# Changing a minibinder against a heavy metal-associated domain

The target, a heavy metal-associated domain protein from Eubacteriales: MEKTMKIEGMMCGHCEATVKKTLEAIDGVSAAKVSHEEDKAIVMLSKEVSDKTLKNAVEEKDYKVLEIQ

The starting binder, 88 residues long: SEEARIEREIKRLLKEIGRYADQIDANLEARDTAAVRELLELLEDSLEELEPYREVPAAGNALRNQRGFVREFREELAAQEAQPAALN

Co-folded model of the target and the binder:
């Protein structure tokens, strides 16, 4: 199962690495593919994880989640 | 308008900061410590230019996350300077 997050504020590879590590630390996230060029992260889920959980984790690192699909 | 000018300046600075950060990563990998030092000064200068806009969310967020990266970059630079590559 996948969710796509649109994320504002990633400017470089370090930004991507931070967001990827943060998302992959969440229980139920098996992997994340993050692109600052596309302003998005594709989150692969092994079980249900709420949009709020995903959003809160990313925004705690000072990025802005615009939407999750 | 003045708001539009500010928005354009913030976007310019954020793009510049991202480019410097990527260049620092590349030069750390190459162990070009002189280049890293110069790029860090440029990155820090760009952050100072961004500082007056810190109440704008995009700028405030960038200032916080990028200053964390600068600290990490300077730690790695110092480690490389303590162990310079002595190649023949």
């Amino acid at each position: 199962m996948e969710k796509t997050m649109k994320i504002e504020g990633m400017m470089c590879g370090h930004c991507e690495a931070t967001v990827k590590k943060t998302l992959e630390a969440i229980d139920g996230v098996s992997a994340a593919k993050v692109s600052h060029e596309e302003d998005k992260a594709i989150v692969m889920l092994s079980k249900e994880v709420s949009d709020k959980t995903l959003k809160n984790a990313v925004e705690e690192k000072d990025y802005k989640v615009l939407e999750i699909q | 308008s003045e708001e539009a000018r500010i928005e354009r300046e913030i976007k310019r600075l954020l793009k510049e900061i991202g480019r410097y950060a990527d260049q620092i990563d590349a030069n750390l990998e190459a162990r070009d410590t002189a280049a890293v030092r110069e790029l860090l000064e440029l990155l820090e200068d760009s952050l100072e230019e961004l500082e007056p806009y810190r109440e704008v969310p995009a700028a405030g967020n960038a200032l916080r996350n990028q200053r964390g990266f600068v600290r990490e970059f300077r730690e790695e630079l110092a480690a490389q300077e303590a162990q310079p590559a002595a190649l023949n």

The site on the target took in loop residues G9, M11, C12, H36, D62 and Y63, helix residues G13, H14, C15, T18 and K61, and strand residue K64. All structures and binding effects here came from computation, not from measurement.

Each trial was built on the best design so far, called the reference, and compared with it. The starting binder was the first reference, although it could not be placed on the target with confidence.

## Trial 1: G18K, N61K, F73S

With G18K in helix 1 and N61K and F73S in helix 3, the binder was expected to bind less tightly. The changes added two long, positive side chains and removed an aromatic ring. Neither version had a reliable pose, so contacts could not explain the decline. The reference stood.

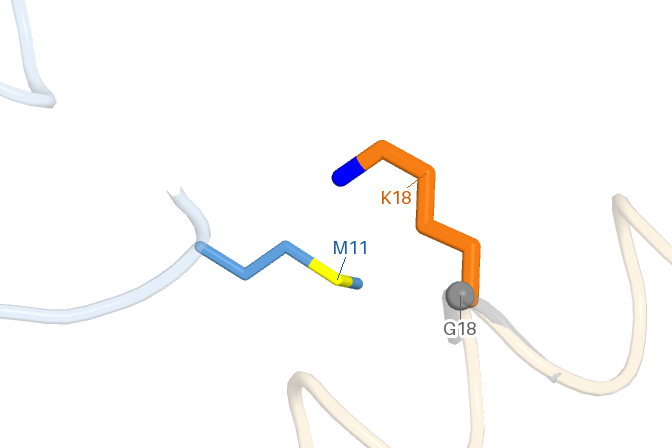
G18K near target M11, with the old binder laid onto the new pose (old side chain gray, new orange, target residues blue). Dashes in these pictures mark polar contacts in a single prediction; a bond that most other predictions lack is treated as absent in the text.

## Trial 2: N65E, F69N

As for N65E and F69N, the binder ended up binding worse in the prediction. Helix 3 gained a negative charge and traded a hydrophobic ring for a small amide. Its placement remained uncertain, leaving no contacts to interpret, and both changes were dropped.

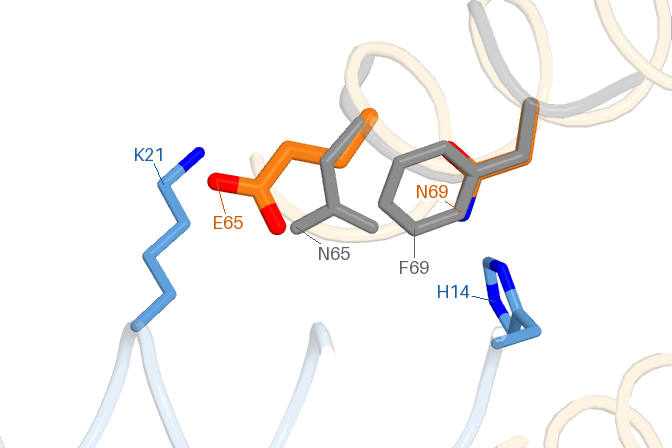
N65E and F69N with target H14 and K21, the old binder laid onto the new pose.

## Trial 3: D22E, P57E

Predicted affinity for the D22E, P57E variant went up. A credible pose appeared for the first time. In helix 1, binder E22 lay against target C12 and hydrogen-bonded to target H36. In helix 3, binder E57 rested on target K64 and formed a salt bridge with it.

Glutamate reaches one carbon farther than aspartate, which may have mattered at 22. At 57, it supplied a negative partner for the lysine, and removing proline may have steadied the helix. The two contributions could not be separated. This variant became the reference.

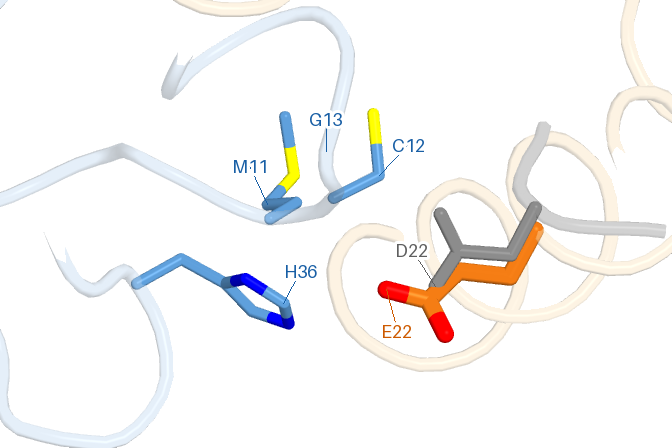
D22E with target M11, C12, G13 and H36.

## Trial 4: D25S, F69S

With D25S and F69S installed, the model gave an inferior binder. Binder D25, in helix 1, had hydrogen-bonded to target H14, while binder F69 had covered target H14, C15 and T18. Each serine only grazed H14. Binder E22 also exchanged its bond to target H36 for one to the backbone of G13.

Loosening two contacts with the histidine at once may have been the cost in this setting. The reference was kept.

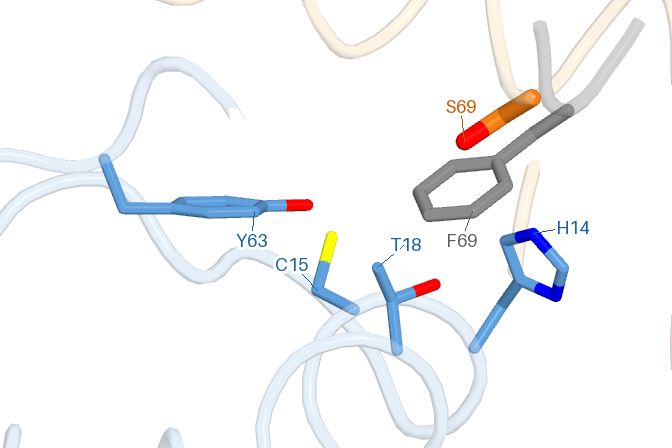
F69S with target H14, C15, T18 and Y63.

## Trial 5: A21V, N65K

Following A21V and N65K, the binder was predicted to bind far less tightly. Binder A21, in helix 1, had sat against target C12. Binder N65 had hydrogen-bonded to the backbone of target D62 and leaned on Y63. The variant had no dependable pose.

Branched valine may have crowded C12, or lysine may have been too long to reproduce the amide's backbone bond. Neither change was retained.

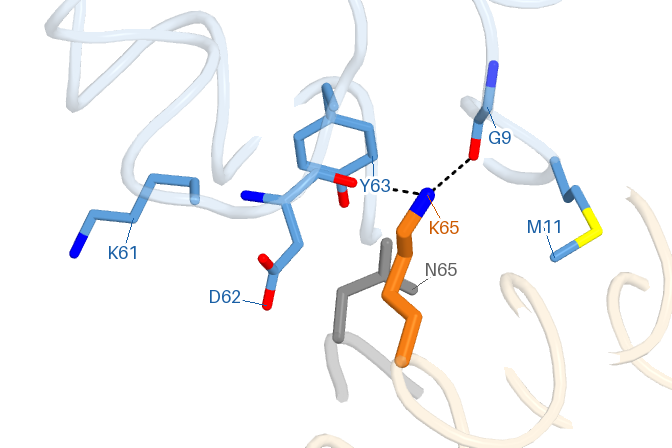
N65K with target G9, M11, K61, D62 and Y63.

## Trial 6: A21V, E57R, E72Y

With A21V, E57R and E72Y, the binder was expected to bind much less tightly. Its placement again became uncertain. Besides enlarging the side chain next to target C12, the changes put a positive charge where binder E57 had paired with target K64, a likely source of repulsion. Binder E72, in helix 3, had only brushed target H14. The reference stayed.

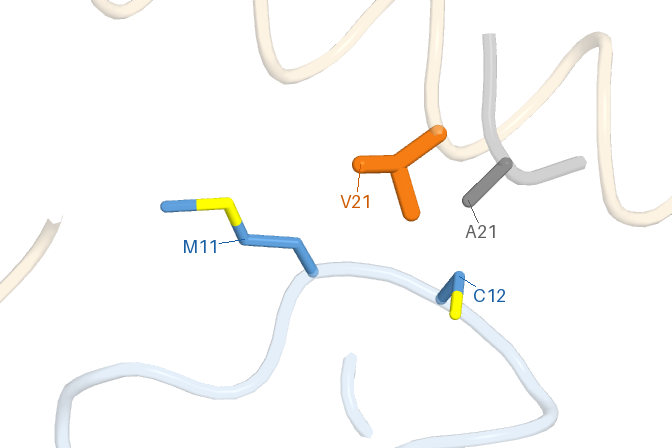
A21V with target M11 and C12.

## Trial 7: N65I, F69N, F73S

As for N65I, F69N and F73S, modelled binding ended up far worse. No trustworthy pose remained. Isoleucine has no side-chain group to replace binder N65's hydrogen bond to target D62, and both phenylalanines that had met target H14 were gone. Helix 3 probably lost its hold at two places, and the variant was discarded.

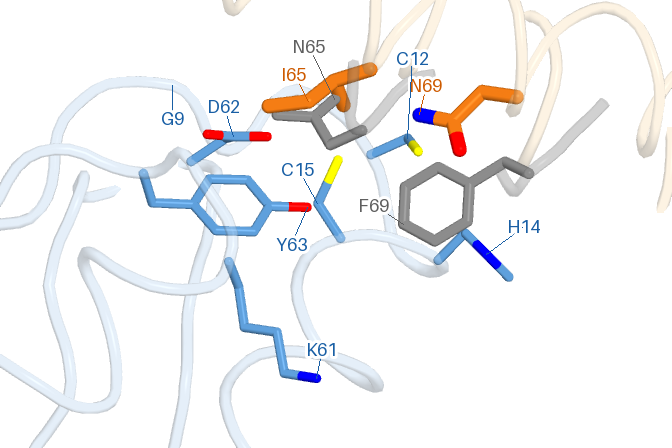
N65I and F69N with target G9, C12, H14, C15, K61, D62 and Y63.

## Trial 8: E22W, D25N

Predicted affinity for the E22W, D25N variant went down sharply. The binder could no longer be positioned reliably. Binder E22 had touched target C12 and bonded to H36, and binder D25 had bonded to target H14. Tryptophan may have been too bulky beside C12, while asparagine kept aspartate's shape without its charge. The reference was unchanged.

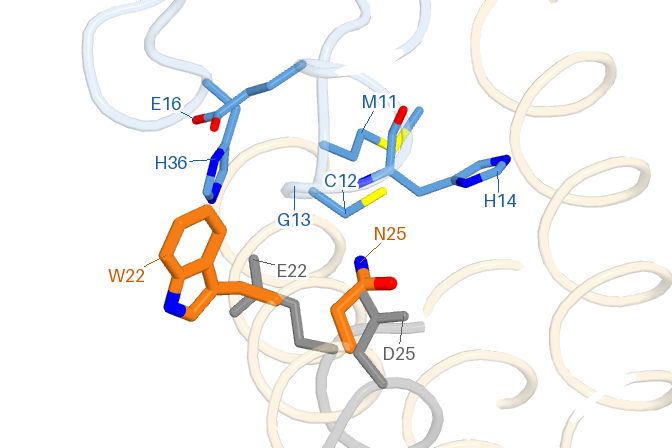
E22W and D25N with target M11, C12, G13, H14, E16 and H36.

## Trial 9: D25T, G68S, F69S

With D25T, G68S and F69S installed, the prediction was for a superior binder. Binder T25 gave up aspartate's hydrogen bond and only skimmed target H14. Binder S69 lost the ring's broad contact with target H14, C15 and T18, but hydrogen-bonded to H14. Binder E72 settled against that histidine, and binder E22 gained a bond to the backbone of target G13.

Position 68, in helix 3, had no lasting target contact as either residue, though replacing glycine may have stiffened the helix. F69S had also been part of trial 4, so its effect apparently depended on the accompanying changes. All three changes entered the reference.

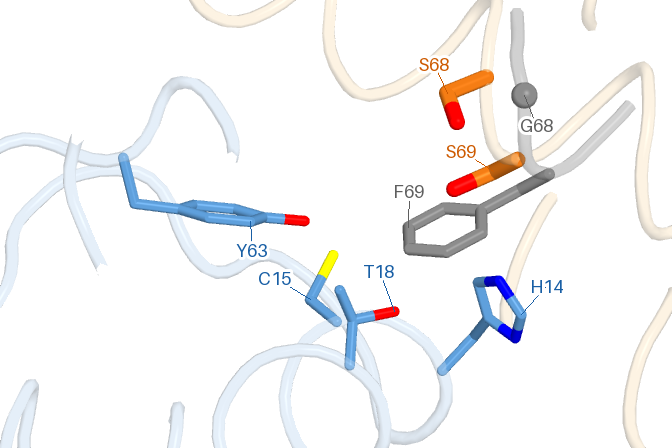
F69S and G68S with target H14, C15, T18 and Y63.

## Trial 10: A21V, F73L

Following A21V and F73L, the binder was modelled as binding far less tightly. The pose became unreliable. Binder A21 had met target C12, and binder F73 had met target H14. Leucine kept the hydrophobic character but not the flat ring. A third steep decline involving valine suggested little room at 21, although valine always came with other changes. The reference held.

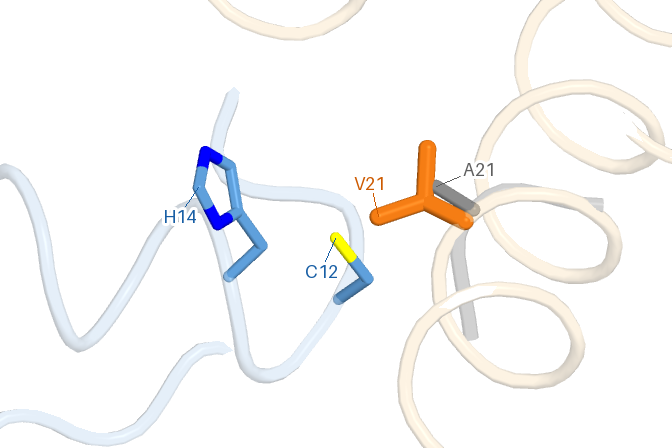
A21V with target C12 and H14, the variant laid onto the earlier design's pose.

## Trial 11: E22T, N65W, F73D

With E22T, N65W and F73D, the binder was expected to bind much more weakly. No convincing pose survived. Threonine was probably too short to match binder E22's bond to the backbone of target G13. Tryptophan put a large ring where binder N65 had fitted against target D62 and Y63, and aspartate removed the aromatic surface beside target H14. Any of these could have contributed, and none was kept.

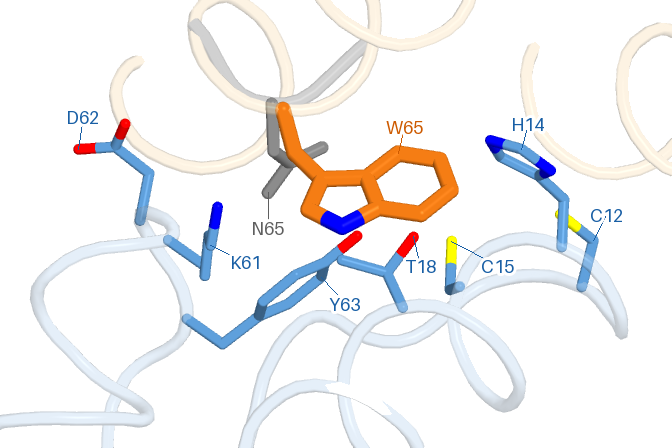
N65W with target C12, H14, C15, T18, K61, D62 and Y63, the variant laid onto the earlier design's pose.

## Trial 12: I17V, G18A, A21V

As for I17V, G18A and A21V, all in helix 1, computed binding ended up far worse. The placement was again doubtful. Binder I17 had rested on target M11, binder G18 had lightly touched M11 and C12, and binder A21 had adjoined C12. Trimming 17 while enlarging 18 and 21 may have spoiled the fit around this target loop. The reference remained.

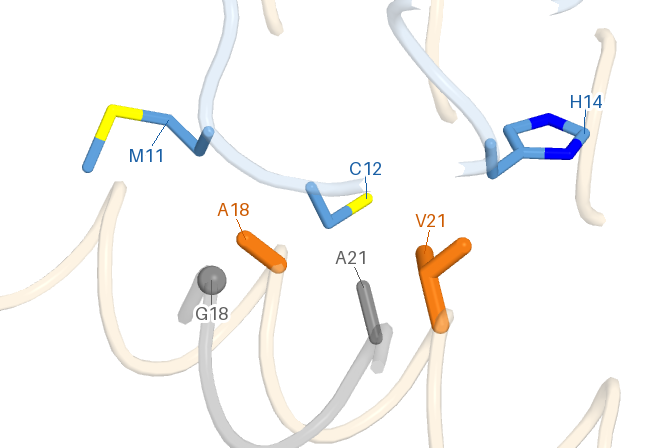
A21V and G18A with target M11, C12 and H14.

## Trial 13: A21G, N61L

Predicted affinity for the A21G, N61L variant went up. Binder G21 made only glancing contact with target C12, consistent with a position that needed little bulk. Binder L61 lay against target D62, as asparagine had, and binder N65 gained packing against D62.

Leucine favors helices more than asparagine does and may have seated helix 3 better, but neither change was tested alone. Both were carried into the reference.

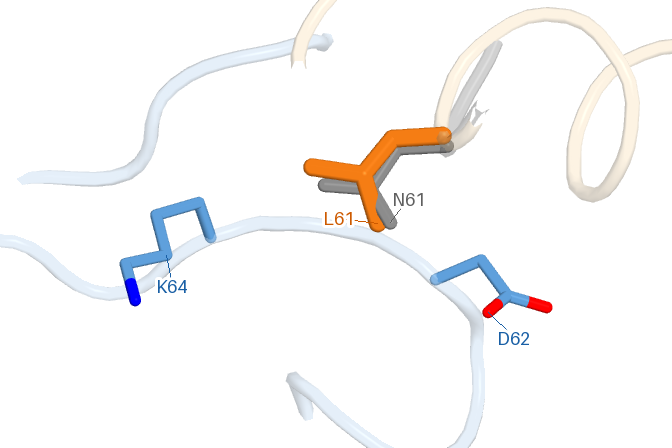
N61L with target D62 and K64.

## Trial 14: E22G, F73I

With E22G and F73I installed, the binder came out inferior in the model. In this comparison, binder E22 had lain against target C12 and bonded to H36, whereas glycine scarcely reached C12 and made no such bond. Binder I73 still met target H14. The contacts pointed toward the missing glutamate, without clearing isoleucine. The reference was retained.

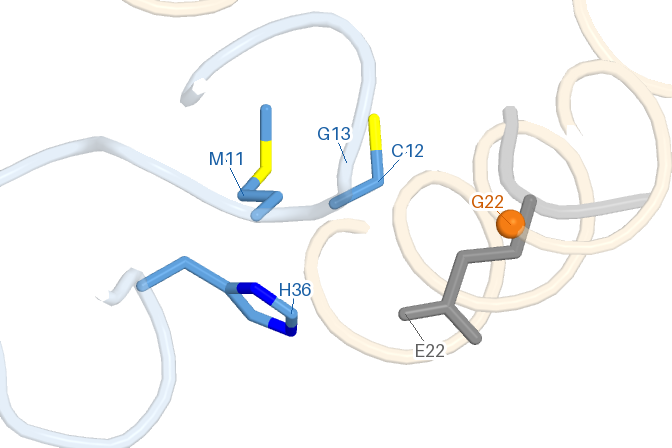
E22G with target M11, C12, G13 and H36.

## Trial 15: T25Q, L61R, F73H

Following T25Q, L61R and F73H, the binder was predicted to bind about as tightly as the reference. Where threonine had hardly touched target H14, binder Q25 met G13 and bonded to the H14 backbone. Binder R61 extended its contact from target D62 to Y63 and K64, and binder H73 kept a ring against target H14.

However, binder E57 lost its salt bridge to target K64, perhaps through competition from the arginine, and binder N65 lost its packing against target D62. Gains and losses seemingly cancelled, and the reference stayed.

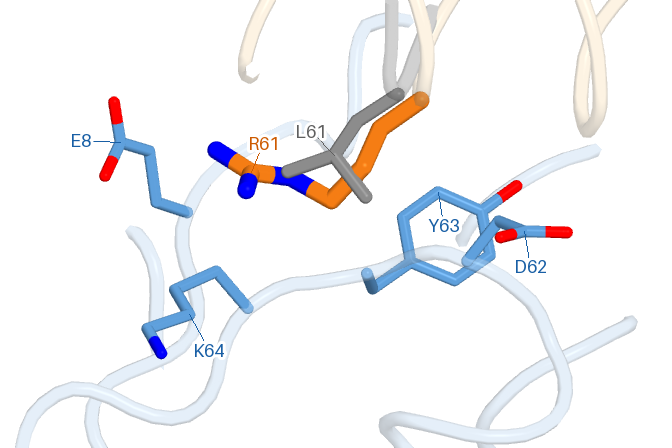
L61R with target E8, D62, Y63 and K64.

## Trial 16: K11A, L14F, T25S

With K11A, L14F and T25S, all in helix 1, the binder was expected to bind more tightly. Binder F14 lay against target M11, as leucine had. Aromatic rings pair well with methionine's sulfur, so the fit may have improved. Binder position 11 had no stable target contact before or after, and S25, like threonine, only brushed target H14. The contacts did not single out a cause. All three changes were kept.

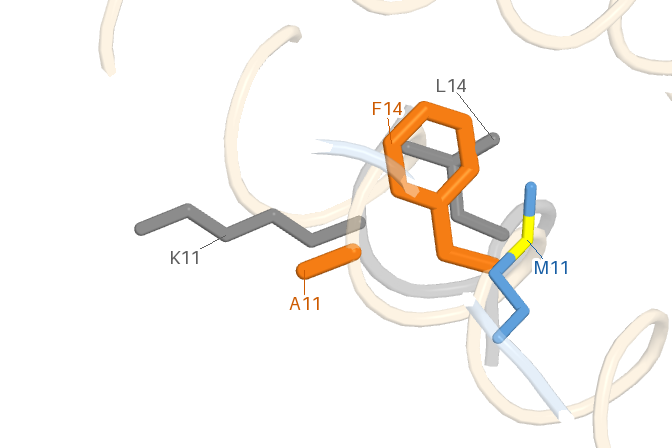
L14F and K11A with target M11.

## The best design

Trial 16 gave the best design overall: SEEARIEREIARLFKEIGRYGEQISANLEARDTAAVRELLELLEDSLEELEPYREVEAAGLALRNQRSSVREFREELAAQEAQPAALN

It carried K11A, L14F, A21G, D22E, D25S, P57E, N61L, G68S and F69S. It had a confidently modelled interface and was predicted to bind far better than the starting binder.

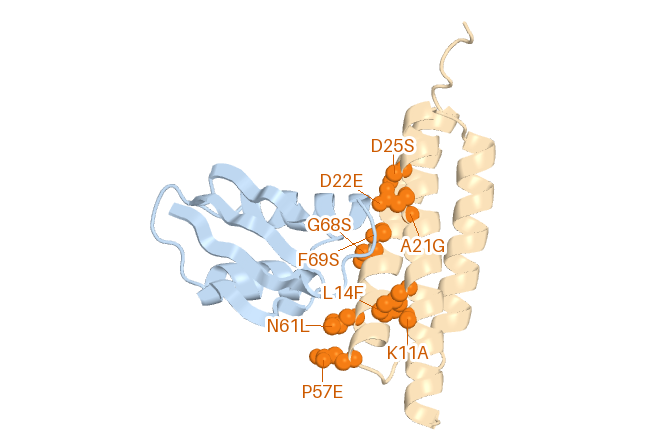
The whole final complex, with the target pale blue, the binder pale orange and side chains that differ from the start as orange spheres.

## What this target wants

On helix 1, the predictions favored hydrophobic side chains at binder 14 and 17, against target M11. They also favored glycine or alanine at 21 and glutamate at 22, which met target C12 and bonded to either H36 or the G13 backbone.

On helix 3, they favored glutamate at binder 57 opposite target K64. Around target D62, binder L61 provided packing, R64 a salt bridge and N65 a backbone hydrogen bond, with N65 also meeting Y63. Binder Q66 added contact with target M11. Target H14 was held by a hydrogen bond from binder E72 and the ring of F73, where histidine also seemed tolerable. Serines at binder 25 and 69 worked in some combinations only.

The predictions disfavored variants with valine at binder 21, a reversed charge at 57, any replacement tried for E22 or N65, or a non-aromatic residue at 73. Because every trial combined changes, these preferences remain inferences.